Designing a minibinder against a calponin-homology (CH) domain-containing protein from Saccharomycetales

Target sequence: MSYYTRKEPTASGQNASTNLDQDLHLSRDAKYKKSEAEVKEWIFSTLNVPQQKVQEFEHHQQDLIDILKDGEFLCKLGDLALPGGPTKKYKNSRMPFVQMENISFFLQTCEHLEVPHDEIFQTIDLFERSDPYQVIITLISFSRRANEKTAKIPVMGPKVVKVKPQVPKKPLSLRN

Starting binder sequence: MDSEERVLLRVIRKLMKEIFNRDGDGDGHDDPRKIIEFLLKILKQYRRRRKRRRRKERRERRRRN

The predicted pose of the binder on its target:
Amino acid sequence: MSYYTRKEPTASGQNASTNLDQDLHLSRDAKYKKSEAEVKEWIFSTLNVPQQKVQEFEHHQQDLIDILKDGEFLCKLGDLALPGGPTKKYKNSRMPFVQMENISFFLQTCEHLEVPHDEIFQTIDLFERSDPYQVIITLISFSRRANEKTAKIPVMGPKVVKVKPQVPKKPLSLRN
Amino acid sequence: MDSEERVLLRVIRKLMKEIFNRDGDGDGHDDPRKIIEFLLKILKQYRRRRKRRRRKERRERRRRN
């Protein structure tokens, strides 16, 4: 029996059938807390973020909103999905205006990819943490539209729980 | 004042502080006009979303009656 059960609270994966009522009454903050780590991992994997930098974020307990606030990762995602699009103009900076402008470039990219308008977060949802779960909604929808343009951006799914081949495989330990 | 209005005020204060703390003439990187235009855009987006959410809430209340 495999012990790598990463189902510990993945919001979207849980079930659709059995946990639906629980998901329906969760507040938006509870939905965010349930899924933000999975989204963070998707970003790190998609952008090939060096493990040293991932470890720094974990050491300083930076959550999804913290790592996205300056707009850098969002614009890198935008550059993959729409090369030459609005996100190419982003700049790394500590200045709030520049960071909010970076975020705006990503939001413009979402519009170009035809992410539904009701699923696109507003800058203050991220920058002031006023609606963190809306940021997750946007990233899920963005991943689907972006994956239609490039395989470099996988669809953000609840899991990597794929239907594995159930055909028994030959033992590898034979010879050679 | 509701919680969304407080969030907008924090953003306004941050951006105005950025304008006010420029070294006198500003070095052109943070033209006050550009920052003000960005702020107006954020406010416009907020008002549009608030309007849509209120309409949705009214429709949902009517369905319950």
């Amino acid at each position: 029996m495999s012990y790598y059960t990463r189902k510990e609270p993945t919001a979207s994966g849980q079930n659709a059938s059995t946990n639906l009522d629980q998901d329906l009454h969760l507040s938006r903050d509870a939905k965010y807390k349930k899924s933000e780590a999975e989204v963070k991992e998707w970003i790190f994997s998609t952008l090939n973020v060096p493990q040293q930098k991932v470890q720094e974020f974990e050491h300083h307990q930076q959550d999804l909103i913290d790592i996205l606030k300056d707009g850098e990762f969002l614009c890198k995602l935008g550059d993959l999905a729409l090369p030459g699009g609005p996100t190419k103009k982003y700049k790394n900076s500590r200045m709030p205006f520049v960071q909010m402008e970076n975020i705006s470039f990503f939001l413009q990219t979402c519009e170009h990819l035809e992410v539904p308008h009701d699923e696109i977060f507003q800058t203050i949802d991220l920058f002031e943490r006023s609606d963190p779960y809306q940021v997750i909604i946007t990233l899920i929808s963005f991943s689907r539209r972006a994956n239609e343009k490039t395989a470099k951006i996988p669809v953000m799914g609840p899991k990597v729980v794929k239907v594995k081949p159930q055909v028994p495989k030959k033992p590898l330990s034979l010879r050679n | 004042m509701d919680s969304e209005e407080r969030v907008l005020l924090r953003v306004i204060r941050k951006l105005m502080k950025e304008i006010f703390n420029r070294d006198g003439d500003g070095d052109g990187h943070d033209d006050p006009r550009k920052i003000i235009e960005f702020l107006l855009k954020i406010l416009k987006q907020y008002r549009r979303r608030r309007k849509r959410r209120r309409r949705k809430e009214r429709r949902e209340r009517r369905r319950r009656n």

All structures and binding effects here are computed estimates that only experiments could confirm.

1. The first mutant changes the starting binder, our initial baseline, with L8→N, K34→H and F38→L. L8 grazes target I124, K34 rests on target F97 and forms a salt bridge with E101, and F38 contacts target F97, M100, E101 and S104. We flag this mutant as probably binding far more loosely than the baseline. The binder shifts, N8 settles against I124, L38 loses S104, and H34 only brushes E101. Histidine is mostly uncharged, so the lost salt bridge is a plausible cause, though not an isolated one.

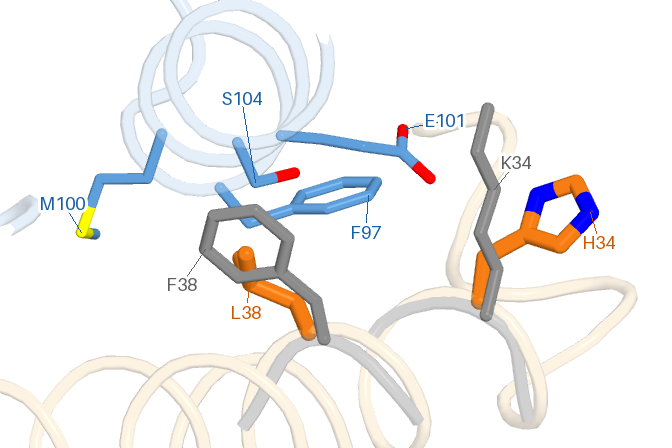
F38→L and K34→H near target F97, M100, E101 and S104, with the old binder laid onto the new pose (old side chains gray, new orange, target blue). Only one of the repeated predictions is pictured each time, with dashes for its possible hydrogen bonds; only those that persist from model to model count as bonds in the text.

2. K34→R alone replaces the lysine that touches target F97 and pairs with E101. The predicted affinity is higher than the baseline's. R34 keeps both interactions, so the contacts alone do not explain the gain, although arginine's broad, flat charged group may suit neighboring acidic and aromatic side chains. This mutant becomes the baseline.

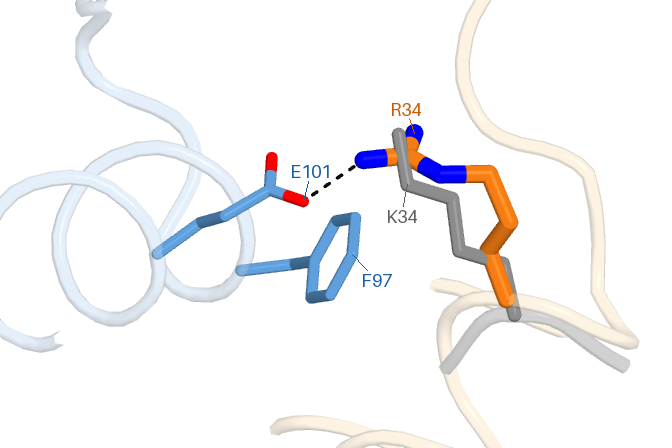
K34→R with target F97 and E101.

3. Next come R34→W, Q45→L and E60→G. R34 holds target F97 and E101, the backbone of Q45 hydrogen-bonds to target Q122, and E60 has no lasting contact. Here the call is that predicted binding is sharply down. No reliable bound arrangement emerges. Tryptophan cannot form the salt bridge, leucine removes a polar side chain and glycine tends to weaken helices, so any of them could contribute.

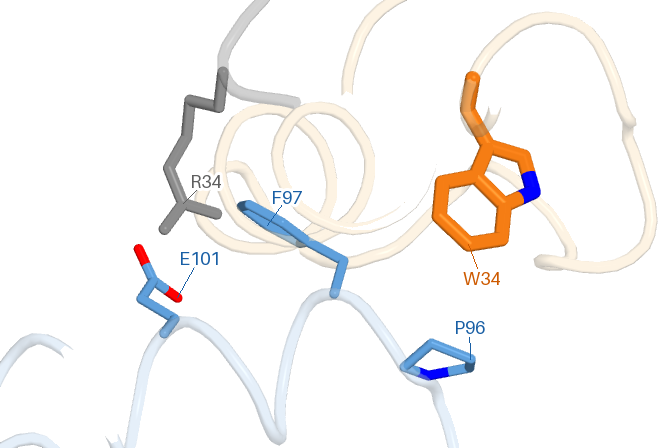
R34→W laid onto the earlier design's pose, with target P96, F97 and E101.

4. V7→L changes a helix 1 residue lying against target I124, E128 and S130, while R49→K changes a helix 2 residue that hydrogen-bonds to target Q122 and pairs with D125. As a binder, this mutant is expected to be far inferior to the baseline. L7 loses I124. K49 keeps the salt bridge, but both its hydrogen bond to Q122 and that of binder Q45 disappear. Leucine may be too bulky here, or lysine a poorer hydrogen-bonding partner.

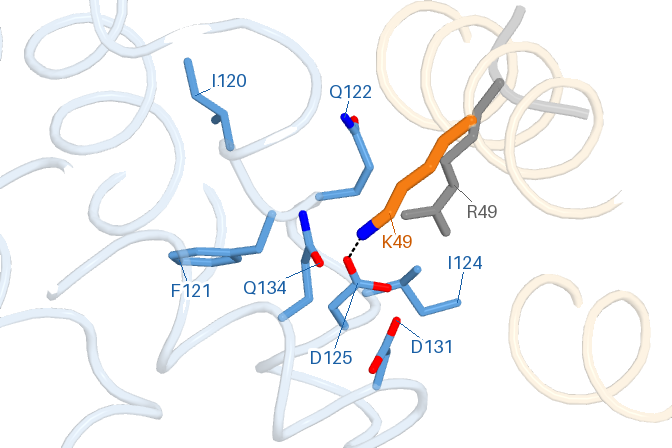
R49→K with nearby target residues including Q122, D125 and D131.

5. This mutant combines D31→F, F38→L and E57→R in helix 2. Neither D31 nor E57 touches the target consistently, while F38 covers target F97, M100, E101 and S104. We flag it as probably tighter than the baseline. The binder shifts, F31 lies against target M95 and F97, and binder Q45 gains hydrogen bonds to the backbone and side chain of target T123. L38 again loses S104, and R57 makes no stable contact. Covering more greasy surface plausibly helps, but no single mutation can be credited. All three enter the baseline, so L38 can belong to an improved design despite mutant 1.

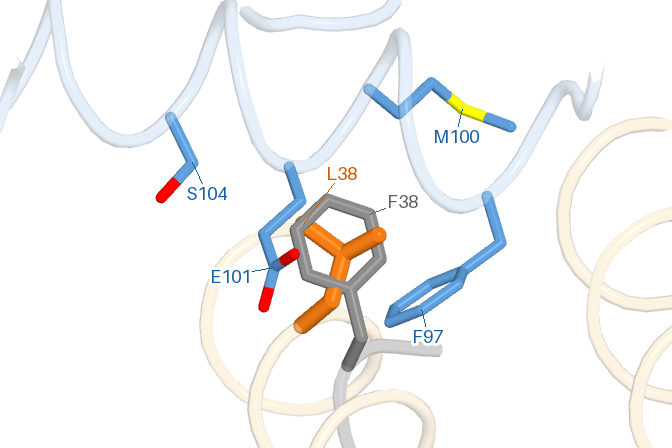
F38→L with target F97, M100, E101 and S104.

6. Now consider V11→K, D25→S and K41→N. V11 sits against target M100 and E128, the loop residue D25 grazes target M95, and K41 lightly touches target S104 and Q108. The modelled affinity is much lower than the baseline's. K11 trades its contacts for I124, S25 makes no lasting contact, and binder L38 loses E101, although N41 hydrogen-bonds to S104. A long, charged residue may fit poorly beside the nonpolar M100.

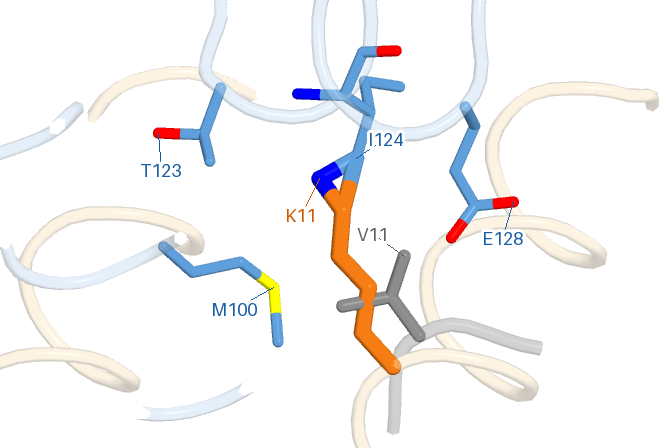
V11→K with target M100, T123, I124 and E128.

7. V11→A shortens the same helix 1 side chain, which contacts target M100 and E128. The computed call is that binding is essentially flat. A11 keeps E128 but loses M100, and the backbone hydrogen bond to target Q122 passes from binder Q45 to Y46. Valine's contact with M100 seems dispensable, so its loss alone is unlikely to explain mutant 6. The baseline keeps valine.

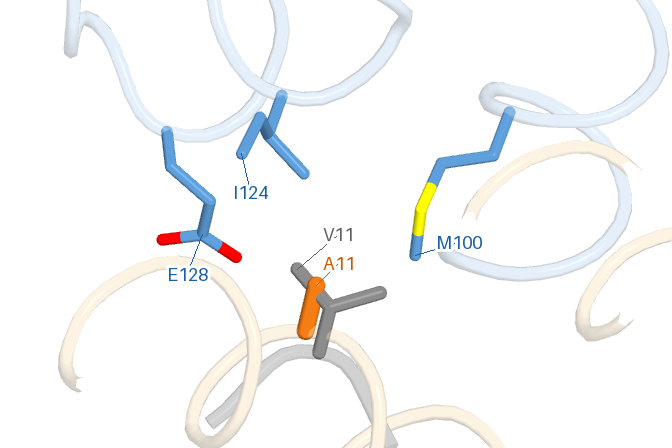
V11→A with target M100, I124 and E128.

8. Q45→K replaces a helix 2 residue that rests on target Q122 and hydrogen-bonds to both Q122 and T123. The prediction makes this binder far inferior to the baseline. It has no dependable placement on the target, and this time only one mutation can be responsible. Glutamine's amide both donates and accepts hydrogen bonds, whereas lysine's charged tip only donates, so it probably cannot reproduce the fit to T123.

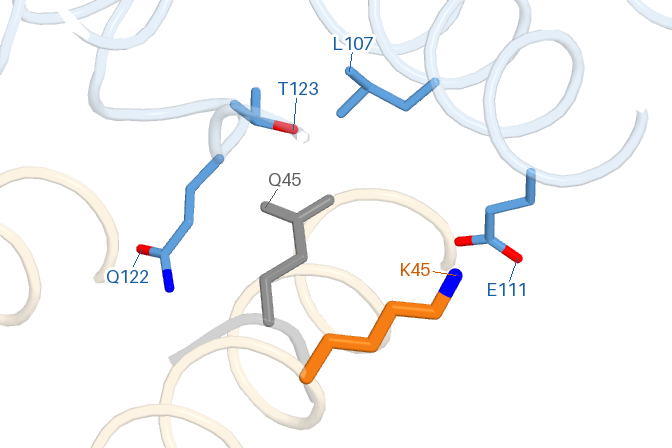
Q45→K laid onto the earlier design's pose, with target L107, E111, Q122 and T123.

9. Here I36→Y accompanies Q45→K. I36 has no regular partner on the target, while Q45 bonds to target Q122 and T123. We flag the pair as probably much looser than the baseline. Again the complex cannot be placed with confidence. Lysine at 45 is enough to account for this, so we learn only that tyrosine at 36 does not rescue it.

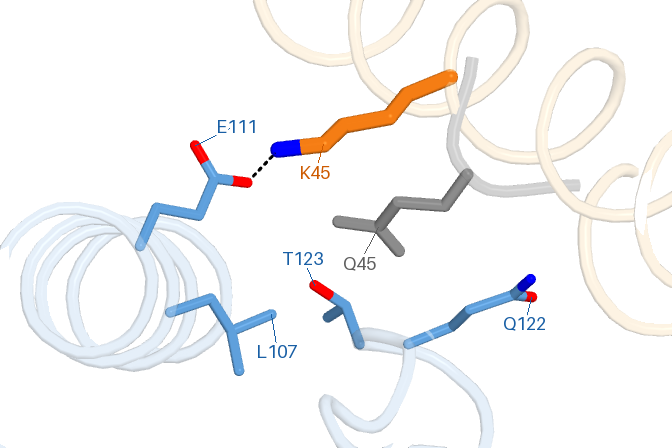
Q45→K with target L107, E111, Q122 and T123.

10. The next mutations are D25→S, I42→S and E60→I. D25 brushes target M95, I42 leans on target T123, and E60 makes no sustained contact. Affinity is predicted to fall far below the baseline's. No trustworthy binding mode appears. Small, polar serine at 42 may leave a gap over T123, although D25→S was also in mutant 6 and cannot be ruled out.

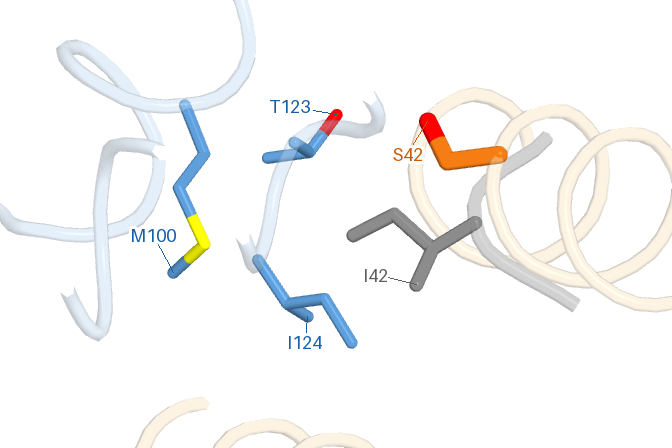
I42→S laid onto the earlier design's pose, with target M100, T123 and I124.

11. E18→D shortens a helix 1 acid that touches target F97 and hydrogen-bonds to its backbone. Our call from the model is that binding is about unchanged. D18 preserves both interactions and also touches target M95. Either length of carboxylate side chain seems able to reach the backbone. The baseline retains glutamate.

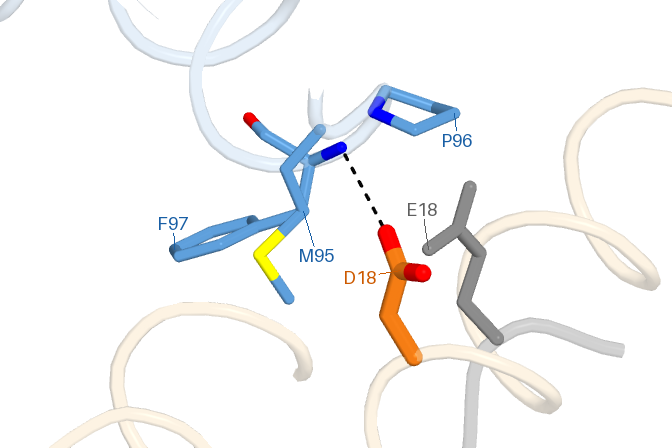
E18→D with target M95, P96 and F97.

12. This mutant pairs E18→D with Q45→K, altering the hydrogen-bond partners of target F97 and T123, respectively. It is expected to be a far poorer binder than the baseline. No convincing complex forms in the model. Since aspartate at 18 is tolerated alone and lysine at 45 is not, the lysine is the likely cause.

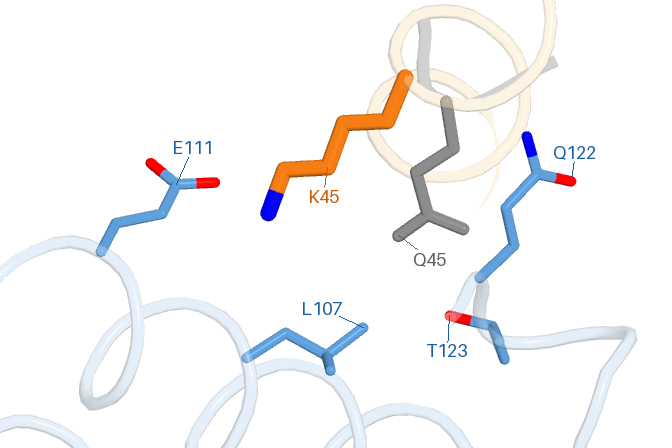
Q45→K laid onto the earlier design's pose, with target L107, E111, Q122 and T123.

13. L15→F, K41→R and R49→K come together. L15 lies on target F97 and M100, K41 skims target S104 and Q108, and R49 touches target Q122 and pairs with D125. We flag this mutant as probably looser than the baseline. F15 keeps the same partners, R41 rests on Q108, and K49 adds a salt bridge to target D131. These contacts do not explain the decline, and an extra salt bridge evidently guarantees nothing. R49→K, shared with mutant 4, is one suspect.

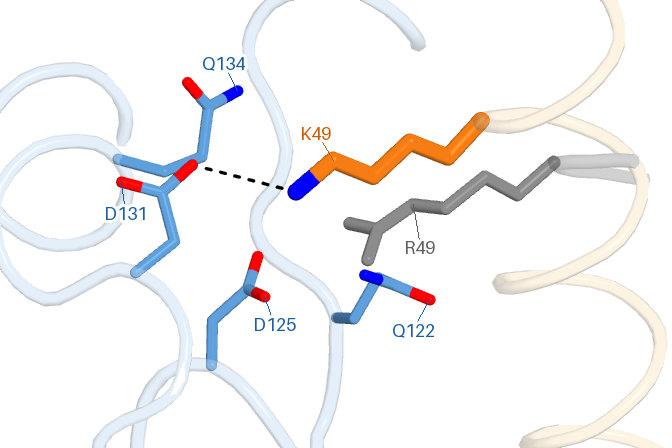
R49→K with target Q122, D125, D131 and Q134.

14. V7→A trims the residue against target I124, E128 and S130, and P32→V replaces a helix 2 proline with no steady target contact. The computed affinity is higher than the baseline's. A7 keeps I124 and E128, V32 stays off the interface, and binder E4 gains a hydrogen bond to target Q122. A small residue at 7 may let helix 1 sit more comfortably, consistent with the leucine in mutant 4, but replacing the proline could also matter. Both mutations enter the baseline.

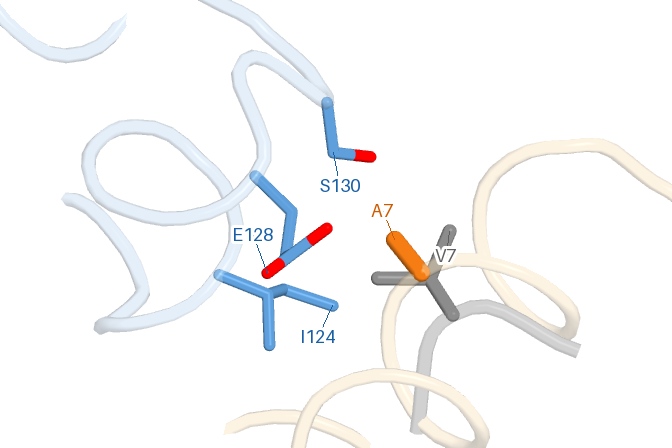
V7→A with target I124, E128 and S130.

15. I42→T and R48→Y alter helix 2, where I42 contacts target T123 and R48 touches and hydrogen-bonds to target H117. The call is that predicted binding stays roughly level. T42 only grazes T123 and I124. Y48 still touches H117 but hydrogen-bonds to target D118, which also gains a salt bridge from binder R52. Gains and losses may cancel, or threonine may keep enough of isoleucine's branched shape. Neither mutation is kept.

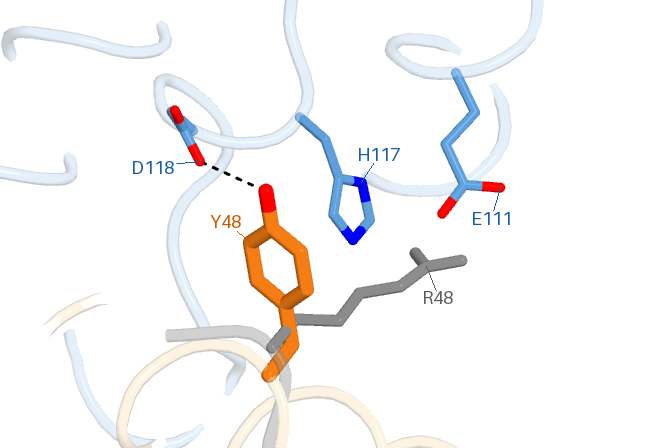
R48→Y with target E111, H117 and D118.

16. L15→E changes the helix 1 leucine nestled against target F97 and M100. In the prediction, this binder is far inferior to the baseline. It finds no well-defined position on the target. Burying a carboxylate against two nonpolar side chains would strip away its water without supplying a partner, which probably explains the result. The nonpolar phenylalanine in mutant 13 at least kept these contacts.

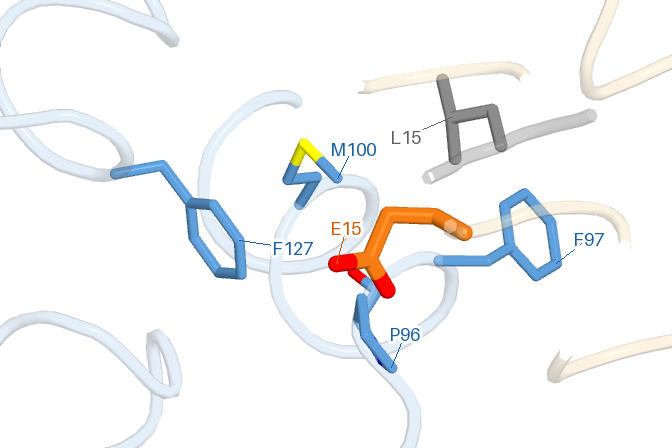
L15→E laid onto the earlier design's pose, with target P96, F97, M100 and F127.

17. This mutant carries V11→A and Y46→H. V11 now contacts target M100, I124 and E128, and the backbone of Y46 hydrogen-bonds to target Q122. We flag it as probably indistinguishable from the baseline in binding. Both new residues touch their partners only lightly and binder E4 loses its bond to Q122, but binder L8 settles on I124 and Q45 takes over the backbone bond. Neighbors seem able to compensate, much as in mutant 7, and the baseline stands.

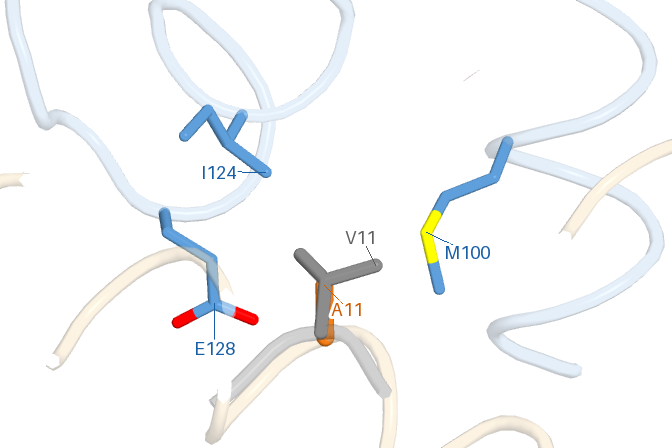
V11→A with target M100, I124 and E128.

The best design overall is mutant 14, which carries V7→A, D31→F, P32→V, K34→R, F38→L and E57→R. It has a confidently modelled interface and is predicted to bind far better than the starting binder.

Final binder sequence: MDSEERALLRVIRKLMKEIFNRDGDGDGHDFVRRIIELLLKILKQYRRRRKRRRRKRRRERRRRN

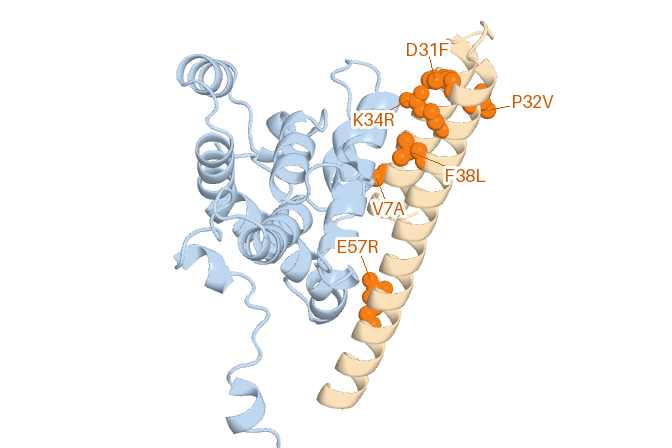
The final complex, with the target pale blue, the binder pale orange and side chains that differ from the start as orange spheres.

The predictions favor a binder that covers the target's greasy M95, F97 and M100 with nonpolar side chains, here L15, F31, I35 and L38. Around that patch, they favor arginine at binder position 34 to pair with target E101, and either glutamate or aspartate at 18 beside the F97 backbone. Near target I124 and E128, small nonpolar residues suit binder positions 7 and 11, while binder R10 and K14 form salt bridges with E128.

Further along helix 2, the predictions favor glutamine at 45 to hydrogen-bond with target T123, supported by a branched residue at 42. Arginine looks the safer choice at 49, opposite target D125, while 46 and 48 tolerate some change. The clearest things to avoid are glutamate at 15 and lysine at 45, each predicted to be very damaging alone. Histidine or tryptophan at 34, leucine at 7, lysine at 11 and serine at 25 or 42 also warrant caution, though they were seen only alongside other mutations.